User: The target is a DUF3224 domain-containing protein from Pseudoalteromonas.

Target sequence: MSKFTIESWQENDVMKGKNTQASLRSAVIKKHYVGVLQGTSVTHYSLYYLPNGSATFTGIEVFTGQYQASEGSISLLHEGLFEHGEAKGALTVIEGSGTEQLKTISGTAHFCAGEQKEHELHTHFSL

Starting nanobody, numbered sequentially along the chain: QVQLQESGGGLVQAGGSLKLSCTASGLILRYFNVGWFRQIARKKREFVASISGRRGNTNYLDSVKGRFIISRDDAKNTLYLQMNSLKPEDTAVYYCAAKNPFSPDFSEEQFRYWGQGTQVTVSS

Backbone model:
């Protein structure tokens, strides 16, 4: 089990919606992980906001640090939804992206993040 | 269509109190970080107070801490700012604003939705 905190979130307009108030935004998020993952990451999201404030997001996270004491980096594809005050994300290790001791890393992860400062990442990784 | 509508501004004597309201439509406030900014003439808008989504955690500008109280009525989808012990330097246009609940950054650039503003004038 891993826990993460969001250290920064930089969000910018890409394209404003015309008549519907929908919009496309981008975000760069920096995270700090403790637990099974120990280190930091940078995530780039593409976010599509609907008029009611919900959003669909997708992006790529690059984690650097340790997975179960093995050093390296892991790149993760994100797909998710923000609605009802919660973000739910499904993550897949990008095939061939691992480095150093994590060269063979594969698998999936997921989170359901509310307003807590610490969020849980549930990993199903294999080496 | 999202709308944030402020009300409750006006003229008040120093030492007095005023309660601002912000009613939202098209957006459920408790799912967002929501708060108040103010713009003193010829200055950049400054953060005043915020209340986080479903947990209701609050943050305040140091100069208003202990005098201002932010709150939210989820049934009415309305954000409030109770302003006590008002000073002439609190004179400003007050804006209601909302952002996603995950960003720790409360700079005005991170707030996606804004109200029109309501004038608060504190006389000596």
């Amino acid at each position: 089990m891993s826990k993460f905190t969001i250290e920064s979130w930089q969000e910018n307009d890409v394209m404003k919606g015309k008549n519907t108030q929908a919009s496309l935004r981008s975000a760069v998020i920096k995270k700090h992980y403790v637990g099974v993952l120990q280190g930091t990451s940078v995530t780039h999201y593409s976010l599509y906001y609907l008029p009611n404030g919900s959003a669909t997001f997708t992006g790529i996270e690059v984690f650097t640090g340790q997975y179960q004491a093995s050093e390296g980096s892991i790149s993760l594809l994100h797909e998710g939804l923000f609605e009802h005050g919660e973000a739910k994300g499904a993550l897949t290790v990008i095939e061939g992206s691992g480095t150093e001791q994590l060269k063979t890393i594969s698998g999936t992860a997921h989170f359901c993040a509310g307003e807590q400062k610490e969020h849980e990442l549930h990993t199903h990784f294999s080496l | 269509q999202v709308q944030l509508q402020e009300s409750g501004g006006g003229l008040v004597q120093a030492g007095g109190s005023l309660k601002l309201s912000c009613t939202a439509s098209g957006l459920i406030l408790r799912y967002f970080n929501v708060g108040w900014f103010r713009q003193i003439a010829r200055k950049k808008r400054e953060f005043v107070a915020s209340i986080s989504g479903r947990r209701g955690n609050t943050n305040y500008l140091d100069s208003v801490k202990g005098r201002f109280i932010i709150s939210r009525d989820d049934a009415k989808n309305t954000l409030y700012l109770q302003m006590n012990s008002l000073k002439p330097e609190d004179t400003a246009v007050y804006y209601c604003a909302a952002k996603n609940p995950f960003s720790p950054d409360f700079s005005e650039e991170q707030f996606r939705y804004w109200g029109q503003g309501t004038q608060v004038t504190v006389s000596s």

Reply: All structures here are model-generated, and the effects on binding are predicted by scoring those interfaces rather than measured.

User: The first trial is R54S, in the binder's CDR2. What happens?

Reply: It scores level with the starting design, which stays the running best. Arg54 forms a salt bridge with target Glu86. Serine gives that up, but keeps the backbone hydrogen bond to target Glu115 and adds a side-chain bond to it, which may offset the loss.

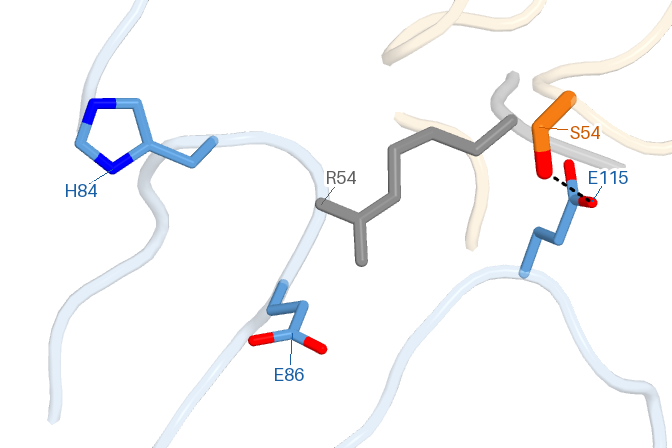
R54S with target His84, Glu86 and Glu115, showing the old side chain in gray, the new one in orange and target residues in blue. Throughout, dashed lines are the polar contacts of just the one model drawn; only those that persist from model to model count as bonds in the text.

User: What about S103N, in CDR3?

Reply: The modelled interface holds steady, and the replacement is not kept. Asparagine lies against target Trp9 just as serine does, finding no new partner, while binder Arg55 loses contact with target Gln116.

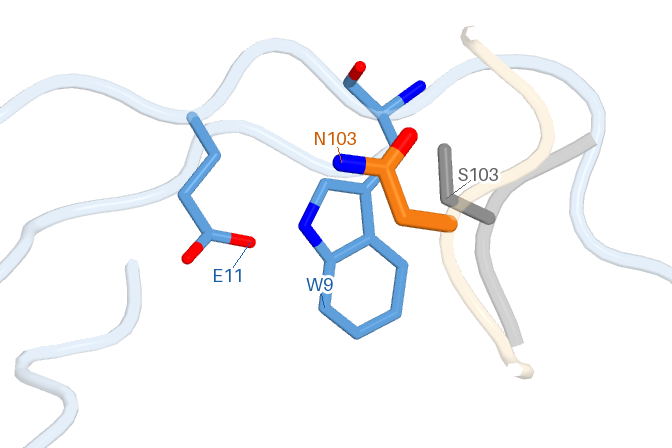
S103N with target Trp9 and Glu11.

User: How does Y31D, in CDR1, fare?

Reply: The modelled interface improves, making this the running best. Both side chains rest against target His84 and Gly85, so a small, charged residue may simply suit that loop better. Contacts also shift elsewhere: the backbone of binder Glu109 gains a hydrogen bond to target Arg25, and binder Arg112 no longer sits close to that residue's like charge.

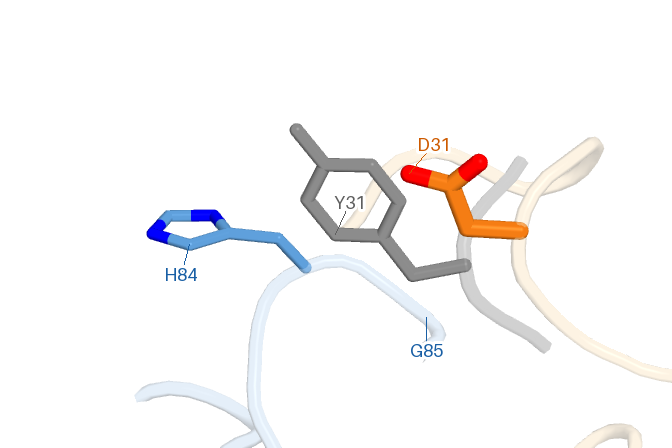
Y31D beside target His84 and Gly85.

User: With Asp31 carried forward, what does F32L do next door?

Reply: It scores below the running best. Leucine meets target Phe82 as phenylalanine does, so the local contact does not explain the drop. More distant losses may contribute, including a backbone hydrogen bond between binder Val2 and target Pro51.

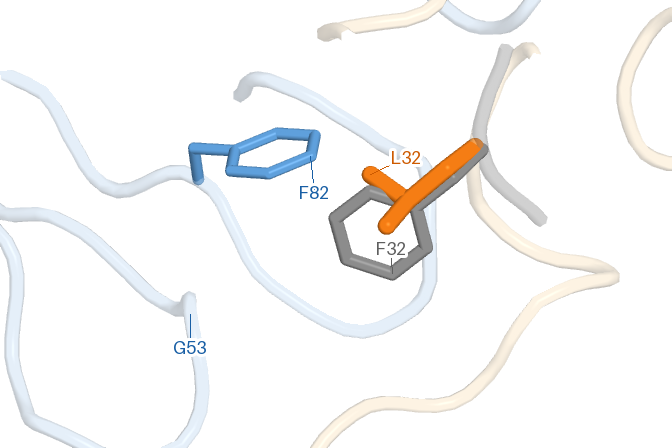
F32L with target Gly53 and Phe82.

User: And N100E, in CDR3?

Reply: The modelled interface deteriorates. Asn100 hydrogen-bonds to target Glu11 and leans on target Phe82. The glutamate cannot be placed reliably, so repulsion from Glu11 is plausible but only an inference.

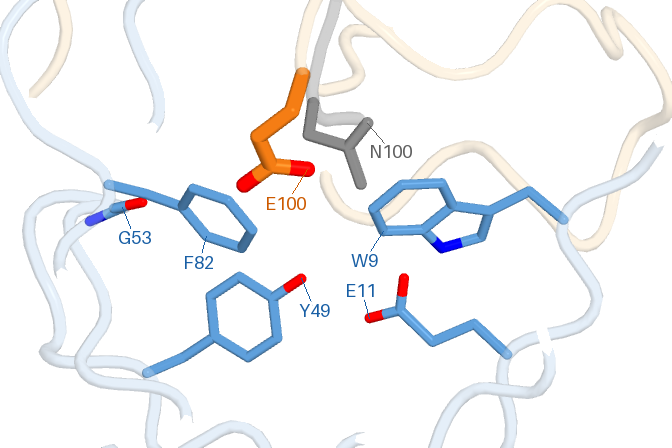
N100E with target Trp9, Glu11, Tyr49 and Phe82.

User: Back in CDR1, what comes of D31I?

Reply: This one scores far below the running best. Asp31 sits against target His84 and Gly85, whereas the isoleucine's position is uncertain. A branched, nonpolar side chain may fit poorly beside this loop.

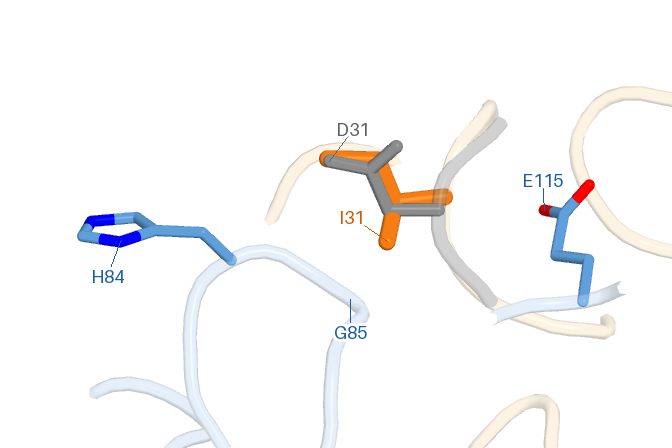
D31I with target His84, Gly85 and Glu115.

User: What does S52E do in CDR2?

Reply: It makes the modelled interface deteriorate. Serine and glutamate both only graze target Glu115. Bringing negative charges together could be the cost, though binder Arg112 also loses a hydrogen bond to the backbone of target Gly17.

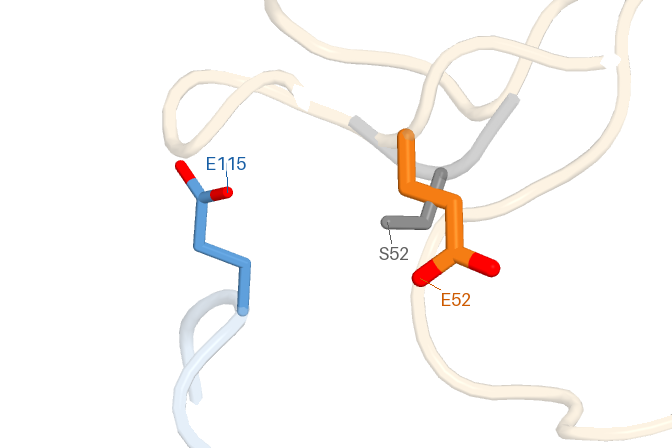
S52E beside target Glu115.

User: How about R112G, in CDR3?

Reply: The design scores below the running best. Arg112 hydrogen-bonds to target Ser23 and to the target backbone at Gly17, Lys18 and Gln21, and it lies against target Tyr49. Glycine merely brushes target Arg25, so the arginine's reach and hydrogen-bond donors are probably missed.

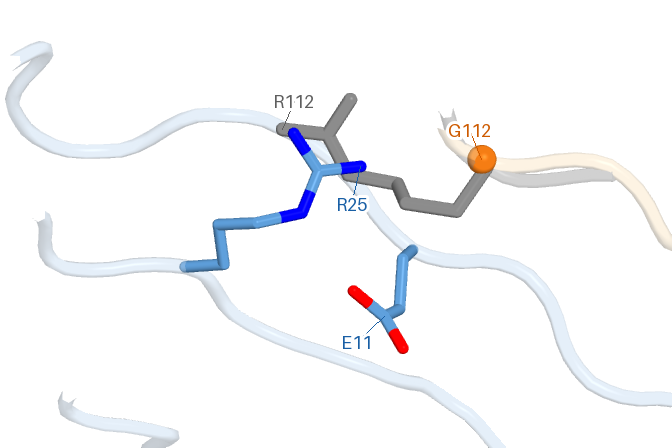
R112G with target Glu11 and Arg25, the old binder laid onto the new pose.

User: And Y113F, the adjacent CDR3 position?

Reply: The modelled interface deteriorates. Tyr113 contacts target Asn19 and Gly53 and hydrogen-bonds to the backbone of target Leu50. Phenylalanine lacks the hydroxyl for that bond, a likely cause, although its own placement is unresolved.

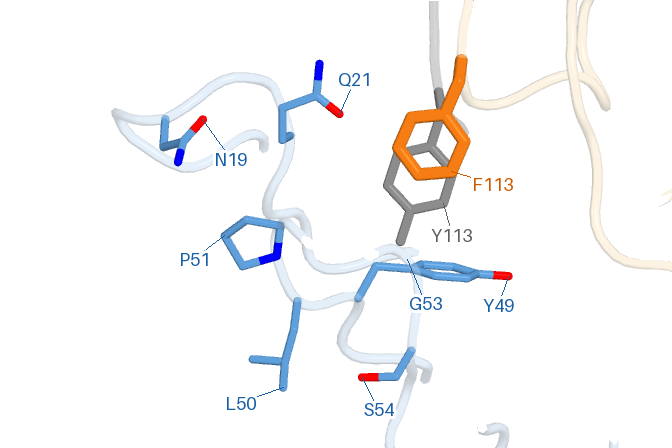
Y113F with target Asn19, Tyr49, Leu50 and Gly53.

User: What does Y113N give at the same spot?

Reply: It scores far below the running best. There is no dependable picture of the asparagine's contacts. It is polar, but may be too short to reach the target backbone, and it has no ring to supply tyrosine's packing.

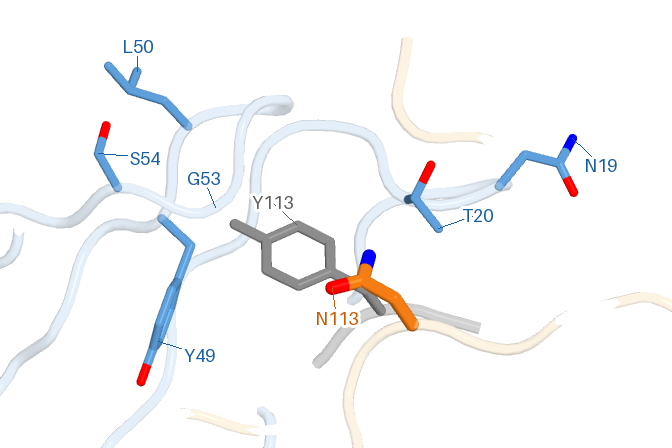
Y113N with target Asn19, Leu50 and Gly53.

User: What is the effect of F102L, in CDR3?

Reply: The two designs score about the same, so Phe102 stays. Its ring nestles among target Trp9, Phe82 and Ala87. Leucine keeps Trp9 and meets target Ala113 and Gly114 instead, suggesting that this hydrophobic patch does not require an aromatic partner.

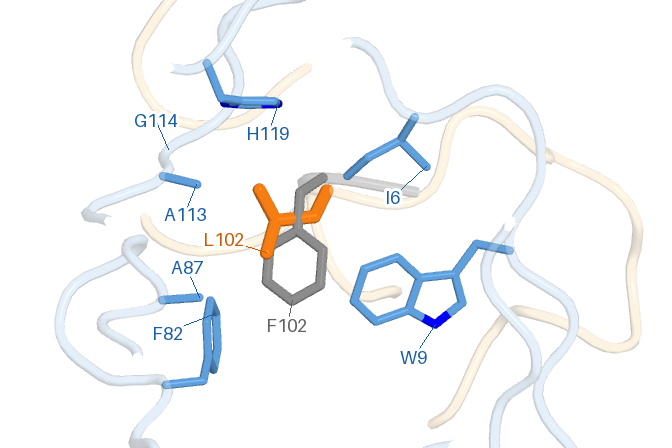
F102L with target Trp9, Phe82, Ala87, Ala113 and Gly114.

User: And F102Y?

Reply: Here the modelled interface deteriorates. The predictions do not settle where tyrosine sits. Its hydroxyl may be costly to bury among target Trp9, Phe82 and Ala87, which would fit the tolerance for nonpolar leucine.

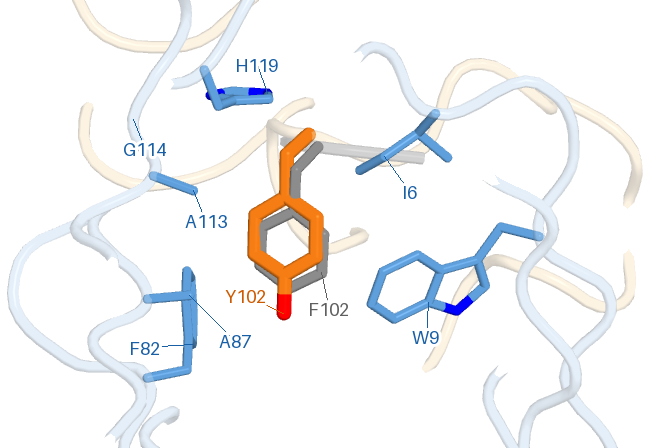
F102Y with target Trp9, Phe82 and Ala87.

User: How does the S103R trial turn out, one residue along?

Reply: The modelled interface improves greatly, and this becomes the running best. Serine contacts only target Trp9. Arginine keeps that contact while forming a salt bridge with target Glu11 and a hydrogen bond to target Tyr49. Binder Asn100 gives up its bond to Glu11, but a long side chain that lies along the tryptophan and brings a positive charge to the acid appears to more than compensate.

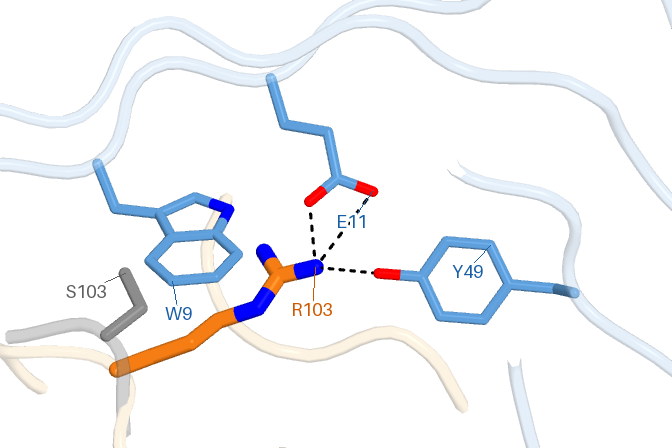
S103R with target Trp9, Glu11 and Tyr49.

User: Starting from Asp31 and Arg103, what does R103Y do?

Reply: It scores below the running best. Tyrosine still touches target Trp9 and hydrogen-bonds to target Glu11 and Tyr49, but it cannot form the salt bridge. With the partners unchanged, the comparison points to the value of the positive charge.

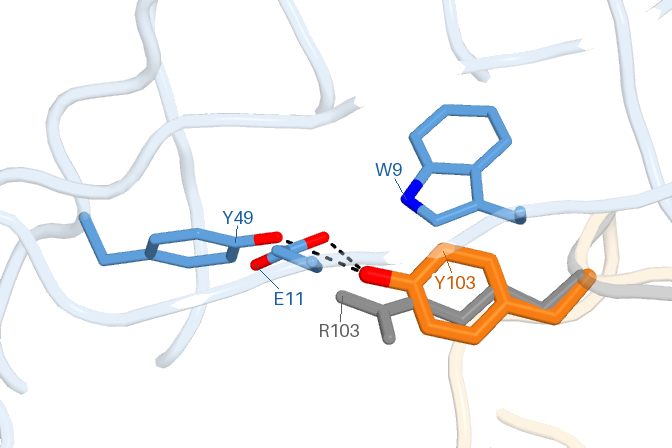
R103Y with target Trp9, Glu11 and Tyr49.

User: What happens to R112G now that Arg103 is present?

Reply: The modelled interface deteriorates sharply. In this background Arg112 hydrogen-bonds to target Ser23 and the backbone of target Gln21, and rests on target Tyr49. Glycine makes no lasting contact, and binder Pro101 parts from target Gly114. The arginine's interactions seem to outweigh its closeness to the positive target Arg25.

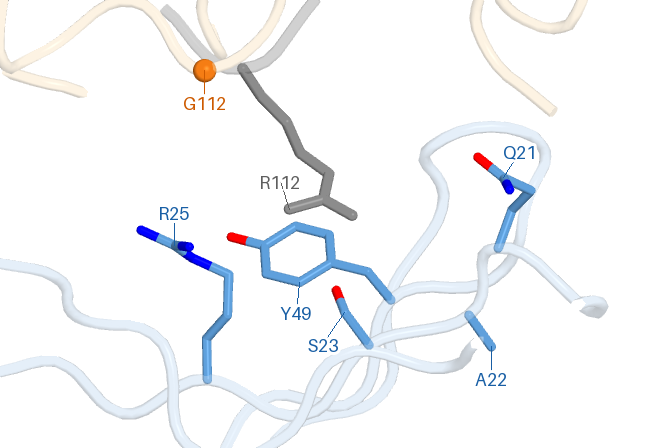
R112G with target Gln21, Ser23, Arg25 and Tyr49.

User: What about F32M, in CDR1?

Reply: It scores above the running best and takes its place. Phe32 contacts target Phe82, while methionine only skims target Gly85. Meanwhile binder Pro101 and Phe102 gain contact with Gly85, and Phe102 with target Glu86, although CDR2 loses some hydrogen bonding. The benefit may be indirect, with flexible methionine letting CDR3 settle in a way that branched leucine, tried in an earlier background, does not.

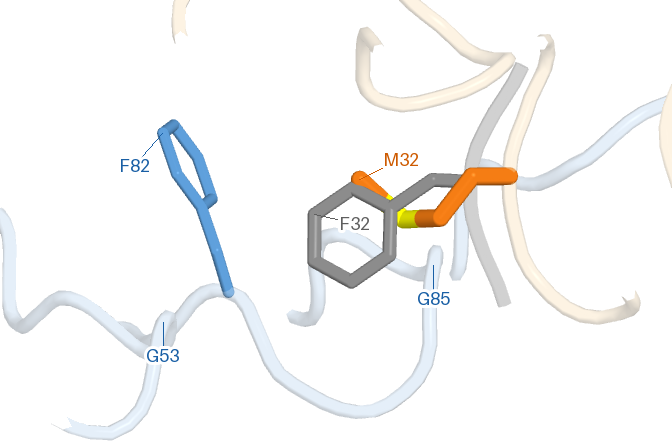
F32M with target Gly53, Phe82 and Gly85.

User: With Met32 carried forward, how does P101G in CDR3 do?

Reply: It scores far below the running best. Pro101 presses against target Gly85 and Glu115, whereas glycine makes only glancing contact with target Gly114 and Glu115. Binder Phe102 also loses target Gly85 and Glu86. Proline probably supplies both contact surface and the rigidity that positions its neighbor.

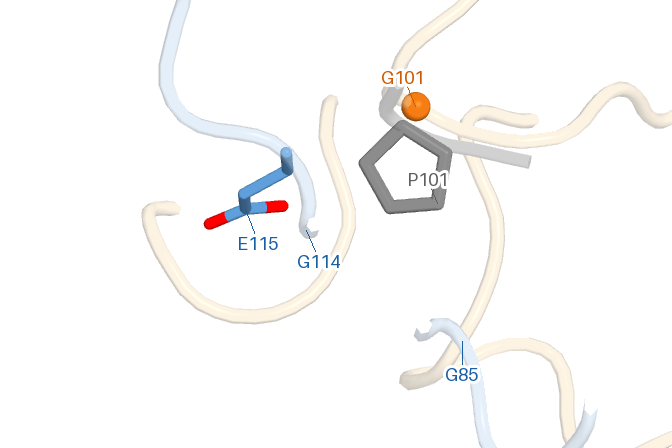
P101G with target Gly85, Gly114 and Glu115.

User: Which design is best overall?

Reply: The one carrying Y31D, F32M and S103R. It scores far above the starting design, and its interface is predicted with confidence.

Final sequence: QVQLQESGGGLVQAGGSLKLSCTASGLILRDMNVGWFRQIARKKREFVASISGRRGNTNYLDSVKGRFIISRDDAKNTLYLQMNSLKPEDTAVYYCAAKNPFRPDFSEEQFRYWGQGTQVTVSS

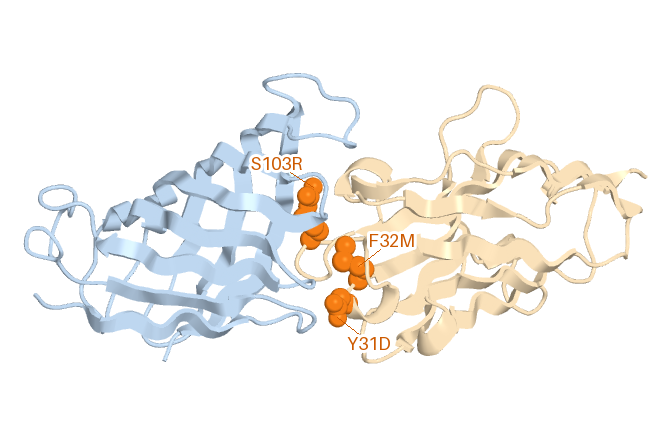
The whole final complex, with the target in pale blue, the binder in pale orange and side chains that differ from the start as orange spheres.

User: What does this target want from a binder?

Reply: The predictions favor an interface carried mainly by CDR3. At binder position 103 they favor a long, positive side chain that lies on target Trp9 and pairs with target Glu11. Beside it they favor proline at 101 and a nonpolar residue at 102, either phenylalanine or leucine, for the patch around Trp9. Further along, they prefer arginine at 112, reaching target Ser23 and Tyr49, and tyrosine at 113, hydrogen-bonding to the target backbone. In CDR1 they favor aspartate at 31, against target His84, and methionine at 32. Position 54 in CDR2 accepts arginine or serine.

Predicted binding suffers with glutamate at binder positions 52 or 100, both near target acids, and with isoleucine at 31, leucine at 32 or tyrosine at 102. The predictions also argue against removing the hydroxyl or ring of binder Tyr113, and against cutting binder Pro101 or Arg112 down to glycine.